Shaping a nanobody to an acidic and hydrophobic site on 4a-hydroxytetrahydrobiopterin dehydratase

A site that mixes charged side chains, hydrophobic side chains and exposed backbone makes competing demands on a binder. Nonpolar surface gains from burial, whereas a polar group stripped of water needs a replacement partner. The 4a-hydroxytetrahydrobiopterin dehydratase of a Flavobacteriaceae bacterium presents such a site, where helices bearing glutamates lie beside a strand and loop rich in leucine and phenylalanine.

Target sequence: MTLYTSNTYAIALEEAAEHWHWLNGALNAEFLFLDFKEAFAFMQQVANLAENHQHHPDWQNIYNKVQIRLHTHDQKAVTDLDIELAKSISALYEKLISAKI

Starting nanobody sequence: QVQLVESGGGLVQAGGSLRLSCAASGRTSNLLHMGWFRQAPGKEREFVAAIGRRGRRTYYADSVKGRFTISRDNAKNTVYLQMNSLKPEDTAVYYCAASEFNVPLRLIAKFGLYWGQGTQVTVSS

Computed backbone of the complex, before any changes:
């Protein structure tokens, strides 16, 4: 299991690095949507990704905003689990913004 | 707070070129997308081009694909719009925009956090 740092996370994320930033030992992303329904639909799809990865975000939703924080709690670090889930979330997001919904 | 200042607008003949610049200052480290919108007289502000935080992903309106190129110099906190093969229909005030959030392109005009003052581009025939 690889541990990542503020200097190594972005290379590992590849194209997903466009959406995520390092803050307080974690990967962070903030997403805005048209309204609550779009934000919640995104969260439902993220929940499916989290179950498939067996790795779950620390996140919150306020109306049309979804904030996601990824870290591996028992490692107190960013690991491959966080990187792979972040990539999946970024791919989901890019698919959504290329559609008209 | 982030301030955006556009420059490079002016009068140019059809078929000509201009390069717009947008310099960002203030707390710029959290900016994600930066881009360009334009507004012609009597029309709504419309999307032109956007570029991601790292400069790898670019997005263009269909009306400008192949003629306009967006680029980003993060060392200077500046985004550029190279406009080639200009048409009278490109006449508008061009606005720089930036967001600290991942936001779909269709929503940036509604939810963009920061906007510049605009720079006039006039393309004569």

Residues are numbered sequentially along each chain, not by an antibody scheme. All structures and binding effects described here are computed predictions, not laboratory measurements. The starting nanobody meets the target through its CDR2 and CDR3 loops. Each mutant is made from, and compared with, the template, meaning the best design so far, and every mutation is in the binder.

1. Asn102→Trp lowers predicted affinity. In the template, this CDR3 asparagine sits against target His19, Phe31 and Tyr93, while its backbone pairs with the target strand at Glu30 and Leu32. The mutant cannot be placed reliably, which suggests that an indole is too large for this pocket.

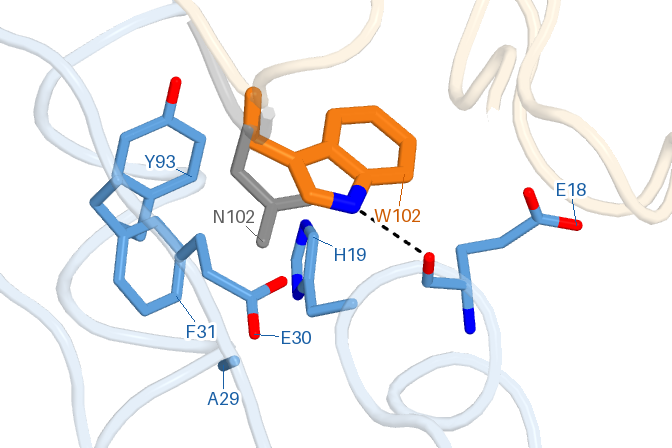
Asn102→Trp near target His19, Glu30, Phe31 and Tyr93, with the old side chain gray, the new one orange and target residues blue. Each close-up shows one of several predicted models, with close polar atoms joined by dashes; the text counts only contacts that most of the models share.

2. Arg57→Gln + Tyr59→Gly + Phe101→Tyr leaves predicted affinity about the same, and the template stands. In CDR2, position 57 trades salt bridges with target Glu15 and Glu94 for a hydrogen bond to Glu94, and position 59 loses its own bond to that glutamate. Tyr101 in CDR3 retains the ring's packing and adds a hydrogen bond to target Lys65, so gains may offset losses.

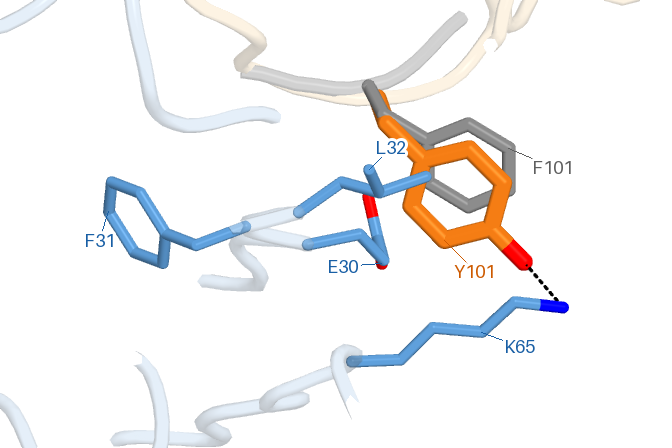
Phe101→Tyr beside target Glu30, Phe31, Leu32 and Lys65.

3. With Arg57→Tyr + Phe101→Ala, predicted affinity is lower. Tyr57 still lies against target Glu18 and Glu94 but cannot form salt bridges, and Ala101 touches target Glu30 and Leu32 without reaching Lys65. Since the previous mutant tolerates a neutral residue at 57, the missing ring at 101 is a plausible cause, although neither mutation is isolated.

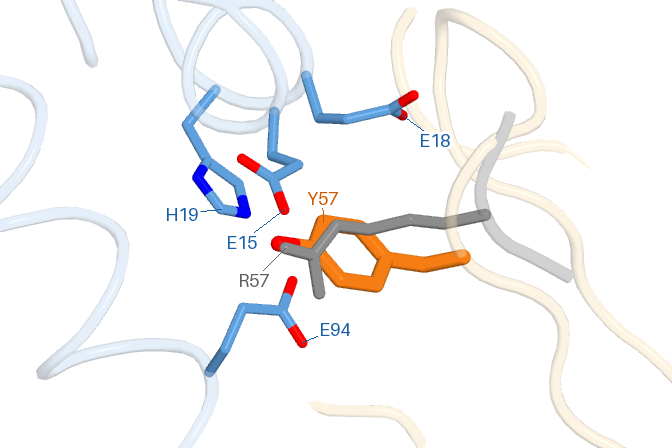
Arg57→Tyr with target Glu15, Glu18, His19 and Glu94.

4. Arg54→Asn + Val103→Leu + Pro104→Trp gives lower predicted affinity. In the template, Arg54 of CDR2 rests on target Ala17 and Glu18, while Val103 and Pro104 of CDR3 meet target Leu32 and Ile97, respectively. No dependable complex emerges for the mutant. Enlarging adjacent loop residues may crowd the interface, but the effects cannot be separated.

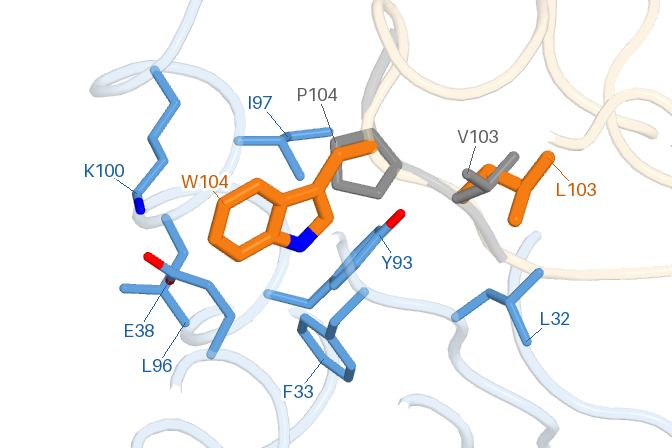
Pro104→Trp and Val103→Leu among target Leu32, Phe33, Tyr93 and Ile97.

5. Arg54→Leu + Arg57→Lys gives higher predicted affinity, and this mutant becomes the template. Leu54 preserves the packing on target Ala17 and Glu18 and the backbone hydrogen bond to Glu18, so these contacts appear to need no positive charge. Lys57 only grazes target Glu18 and Glu94, without the former salt bridges, while binder Leu105 gains contact with target Ile101. These changes do not clearly explain the improvement.

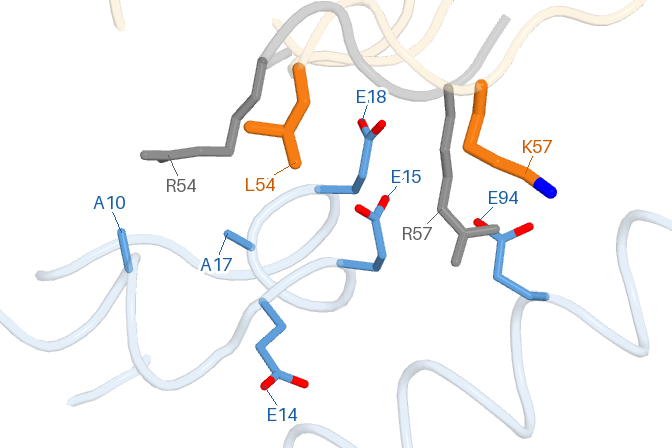
Arg54→Leu and Arg57→Lys near target Glu15, Ala17, Glu18 and Glu94.

6. For Leu107→Glu, predicted affinity is higher, and the mutation is carried forward. This CDR3 position gives up packing on target Phe33 and Leu34 for a marginal contact with target Lys100. Binder Phe111 now reaches target Phe33, while binder Arg53 and Tyr59 lose hydrogen bonds. Attraction to the lysine may help, but the contacts alone give no convincing account.

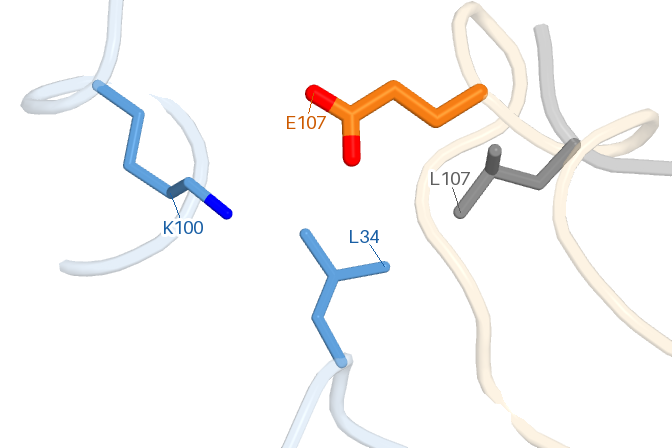
Leu107→Glu near target Leu34 and Lys100, with the old binder superimposed on the new pose.

7. Arg53→Lys + Leu54→Ala + Phe111→Ile lowers predicted affinity. In CDR2, Lys53 bonds to the target backbone at Ala17 and Trp20, but Ala54 scarcely reaches target Glu18. Ile111 in CDR3 keeps the phenylalanine's partners. The binder shifts, losing salt bridges to target Glu15 and Glu94, perhaps in part because alanine offers less support against the helix.

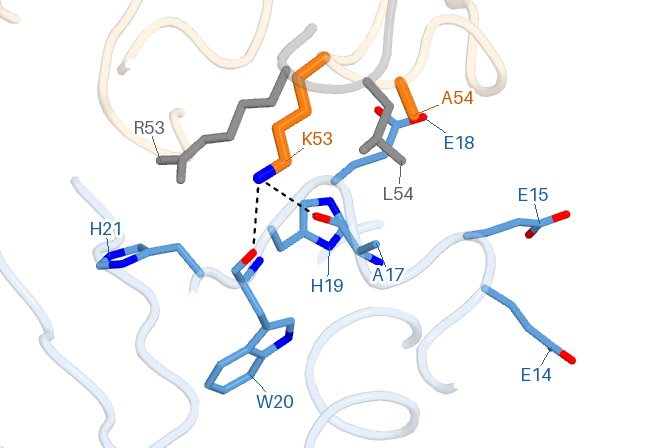
Arg53→Lys and Leu54→Ala beside target Ala17, Glu18 and Trp20.

8. After Phe101→Thr + Asn102→Tyr + Phe111→Met, predicted affinity is far lower. The three original CDR3 residues together cover the target from Glu30 to Leu34, and without them the model finds no trustworthy binding arrangement. A bulky ring at 102 recalls the first mutant, although the removal of both phenylalanines may also matter.

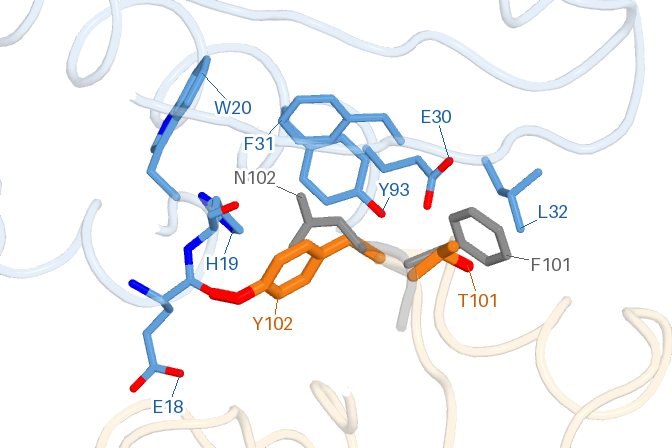
Asn102→Tyr and Phe101→Thr with target His19, Glu30, Phe31, Leu32 and Tyr93.

9. Gly52→Ser + Leu54→Trp + Asn102→Thr makes predicted affinity far lower. In CDR2, Ser52 gains a hydrogen bond to target Glu18 and Trp54 extends to target Ala10, though binder Arg56 loses its salt bridge. Thr102 stays in the pocket but lacks the asparagine's side-chain hydrogen bonds and its backbone pairing with target Leu32. Added contacts on the helix may be poor compensation for weakened strand pairing.

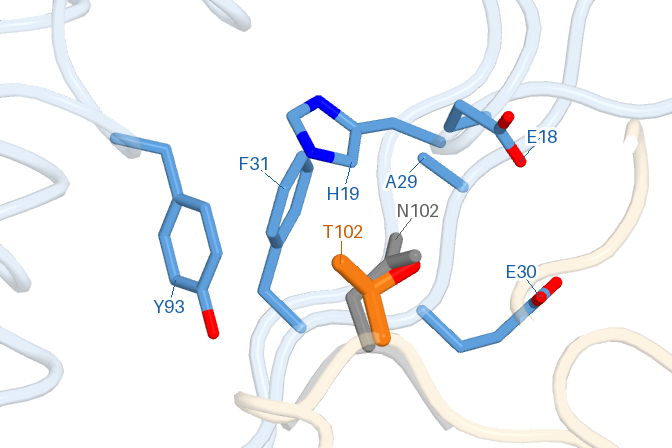
Asn102→Thr among target His19, Glu30, Phe31 and Tyr93.

10. With Asn102→Leu + Phe111→Leu, predicted affinity is far lower. Leu102 retains the pocket packing and strand pairing, but its hydrocarbon side chain cannot bond to the backbone of target His19 and Glu30. Leu111 holds target Leu32 while releasing Phe33 and Leu34. The binder also shifts and loses salt bridges to target Glu15 and Glu94, so the cost probably has several sources.

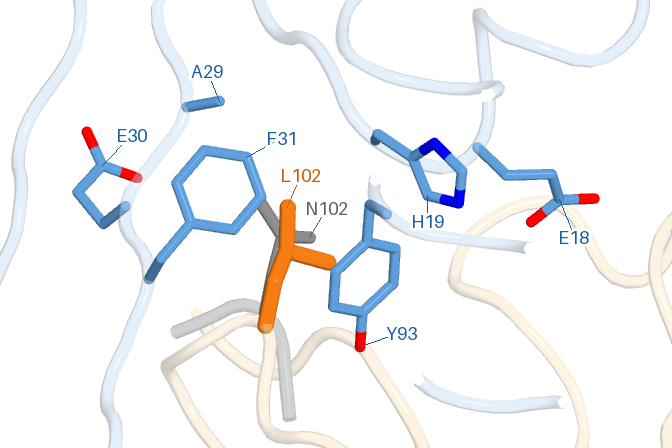
Asn102→Leu beside target His19, Glu30, Phe31 and Tyr93.

11. With Asn102→Leu + Pro104→Leu + Phe111→Leu, predicted affinity is higher, and all three mutations enter the template. The binder again shifts, and Leu102 and Leu111 make the same contacts as in the previous mutant, from which this one differs only at 104. Where proline touches target Ile97, Leu104 lies against target Phe33, Tyr93 and Leu96. That mutation reverses the outcome in this background, probably by filling a hydrophobic patch that includes the phenylalanine released by position 111.

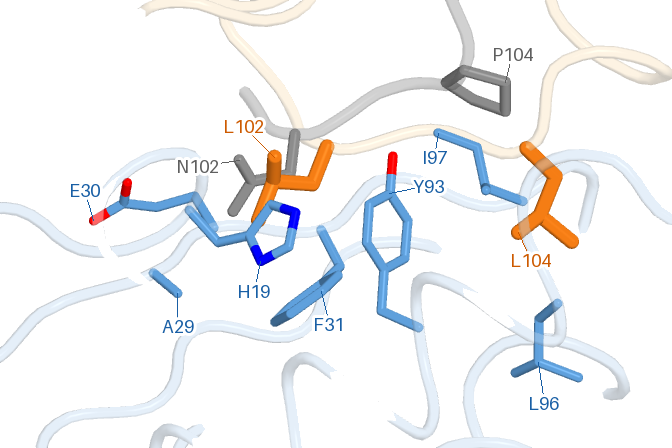
Asn102→Leu and Pro104→Leu near target His19, Phe31, Tyr93, Leu96 and Ile97.

12. Arg56→Gly leaves predicted affinity essentially unchanged, so the template is retained. This CDR2 residue now holds target Glu18 through a backbone hydrogen bond, which glycine also supplies. Neighboring Lys57 loses its backbone bond to the same glutamate, but the arginine side chain appears dispensable here.

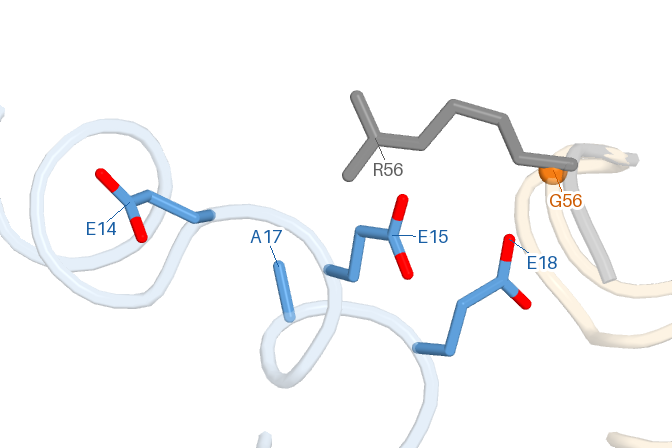
Arg56→Gly beside target Glu14, Glu15, Ala17 and Glu18.

13. Arg106→Glu + Gly112→Ala, both in CDR3, yields lower predicted affinity. Arg106 lightly brushes target Glu38, Leu96, Ala99 and Lys100, whereas Glu106 settles against Lys100; position 112 has no lasting contact in either form. Binder Leu104 loses target Phe33, and binder Glu107 loses its bond to the backbone of target Leu34. Repulsion from target Glu38 may displace the loop.

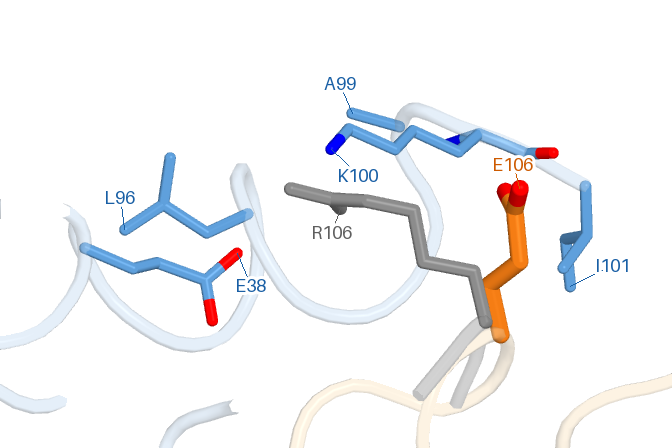
Arg106→Glu with target Glu38, Leu96, Ala99 and Lys100.

14. For Leu104→Ile, predicted affinity is far lower. Isoleucine meets the same target residues, Phe33, Tyr93 and Leu96, although binder Glu107 loses its hydrogen bond to target Leu34. So modest a change in contacts does not explain the size of the drop. Branching at the β-carbon, next to the backbone, may strain the loop or fit the patch less closely.

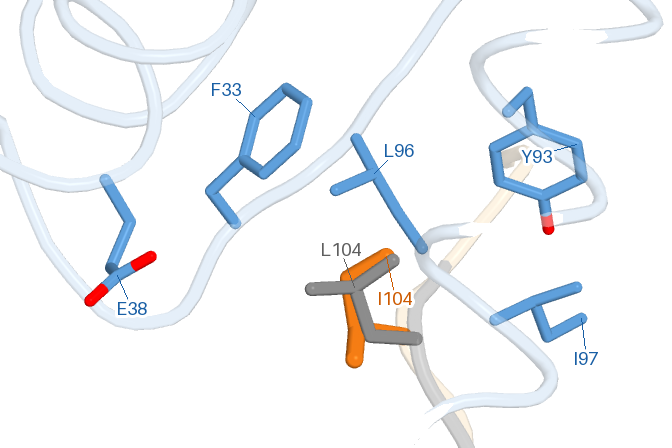
Leu104→Ile among target Phe33, Tyr93, Leu96 and Ile97.

15. Arg106→Glu + Ala109→Gln + Leu113→Asp lowers predicted affinity. Glu106 only skims target Lys100, and CDR3 positions 109 and 113 make no stable contact before or after. As in mutant 13, binder Leu104 and Glu107 lose their contacts with target Phe33 and Leu34, respectively. The repeated pattern implicates the shared charge reversal, though it is never tested alone.

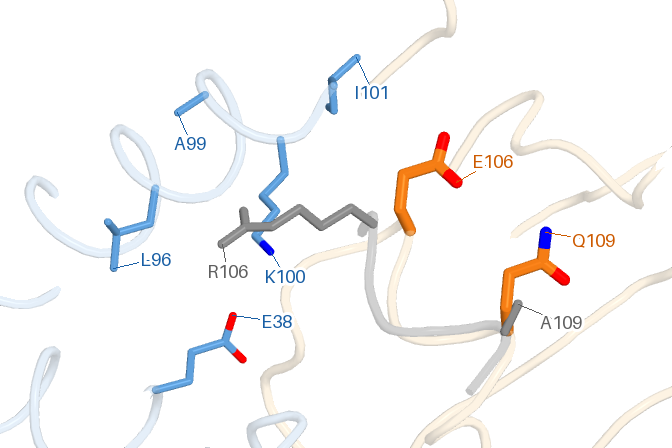
Arg106→Glu and Ala109→Gln, shown with target Glu38, Ala99 and Lys100.

16. After Phe101→Leu + Leu102→Ile, predicted affinity is far lower. The template's Phe101 spreads over target Glu30, Phe31, Leu32 and Lys65, while Leu102 occupies the adjoining pocket and pairs with the strand. The mutant's placement is too uncertain to assign contacts. Loss of the flat ring, β-branching at 102, or both could unsettle this segment.

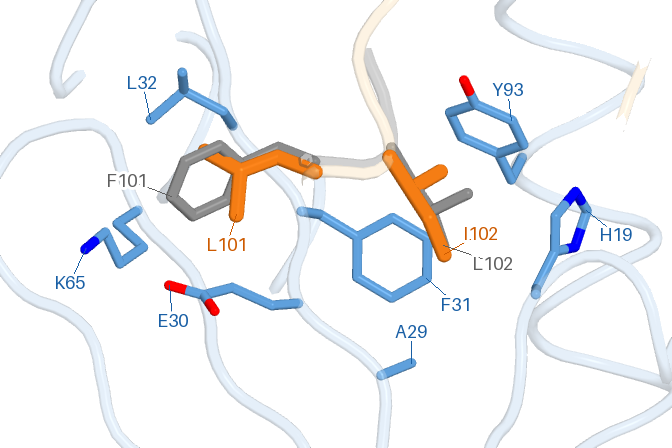
Leu102→Ile and Phe101→Leu near target His19, Phe31, Leu32, Lys65 and Tyr93.

17. Leu102→Asn, a return to the starting residue, gives lower predicted affinity. Asparagine recovers its hydrogen bonds to the backbone of target His19 and Glu30 and keeps the packing and strand pairing. Leucine is nevertheless preferred in this template, possibly because those bonds do not repay the cost of removing an amide from water.

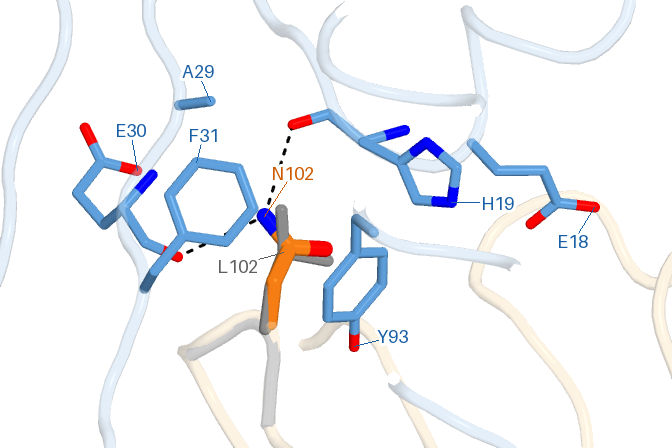
Leu102→Asn with target His19, Glu30, Phe31 and Tyr93.

18. His33→Leu + Arg56→Gly yields higher predicted affinity, and the mutant becomes the template. Position 33 in CDR1 loses its contact with target Tyr93, Gly56 keeps the backbone bond to target Glu18, and binder Arg53 gains a bond to that glutamate's backbone. Because Arg56→Gly alone is neutral, the benefit seems to require Leu33, alone or with the glycine. Leu33 has no persistent target contact, so its effect may be indirect.

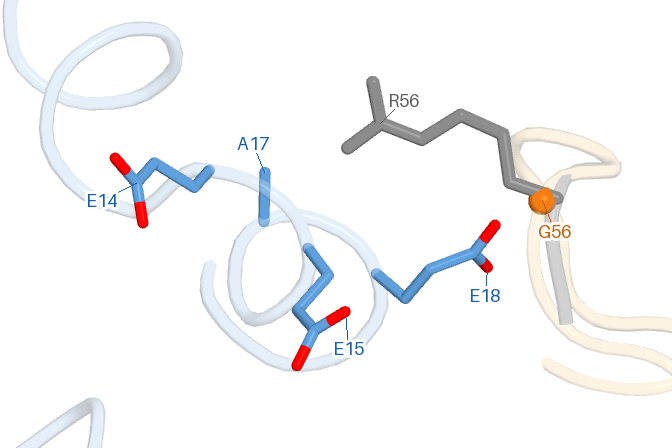
Arg56→Gly near target Glu14, Glu15, Ala17 and Glu18.

19. Leu102→Ile makes predicted affinity far lower. Isoleucine still contacts target His19, Phe31 and Tyr93 and pairs with the strand. However, binder Phe101 loses target Phe31, and binder Leu105 loses both its backbone bond to target Ile97 and its packing on target Ser98. A β-branched side chain here probably distorts the surrounding loop.

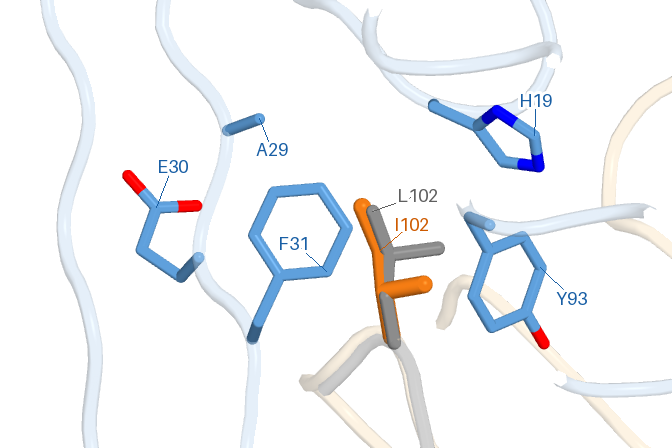
Leu102→Ile among target His19, Glu30, Phe31 and Tyr93.

The best design overall is mutant 18, whose modelled interface is confident and whose predicted affinity is far higher than that of the starting nanobody. It carries His33→Leu + Arg54→Leu + Arg56→Gly + Arg57→Lys + Asn102→Leu + Pro104→Leu + Leu107→Glu + Phe111→Leu.

Final sequence: QVQLVESGGGLVQAGGSLRLSCAASGRTSNLLLMGWFRQAPGKEREFVAAIGRLGGKTYYADSVKGRFTISRDNAKNTVYLQMNSLKPEDTAVYYCAASEFLVLLREIAKLGLYWGQGTQVTVSS

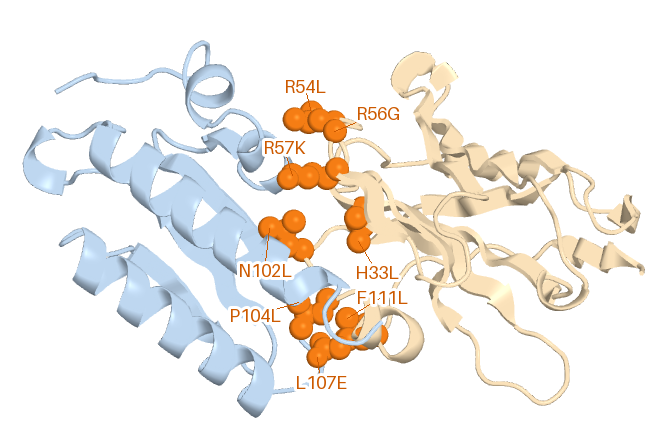
The whole final complex, with the target pale blue, the binder pale orange and side chains that differ from the start as orange spheres.

The predictions favor a binder whose CDR3 pairs its backbone with target Glu30 and Leu32 and surrounds that pairing with closely fitted hydrophobic side chains. This means an aromatic ring at binder position 101, leucine at 104 against target Phe33, Tyr93 and Leu96, and, once that leucine is present, another at 102 against target His19, Phe31 and Tyr93. Binder Val103, Leu105 and Leu111 extend the nonpolar surface. At its edge, the favored designs keep Arg106 near target Glu38 and place glutamate at 107.

In CDR2, the predictions favor backbone hydrogen bonds to target Glu18, with binder Leu54 on the helix, Arg53 bonding to target backbone, and Lys57 and Tyr59 meeting target Glu15 and Glu94. Position 56 needs no side chain, and glycine there does well alongside Leu33 in CDR1. The clearest thing to avoid is isoleucine at 102 or 104, followed by large aromatics at 102. Threonine at 102, loss of the ring at 101 and glutamate at 106 are also suspect, though seen only in combination. At the center of this site, predicted affinity depends on side-chain shape as well as hydrophobicity.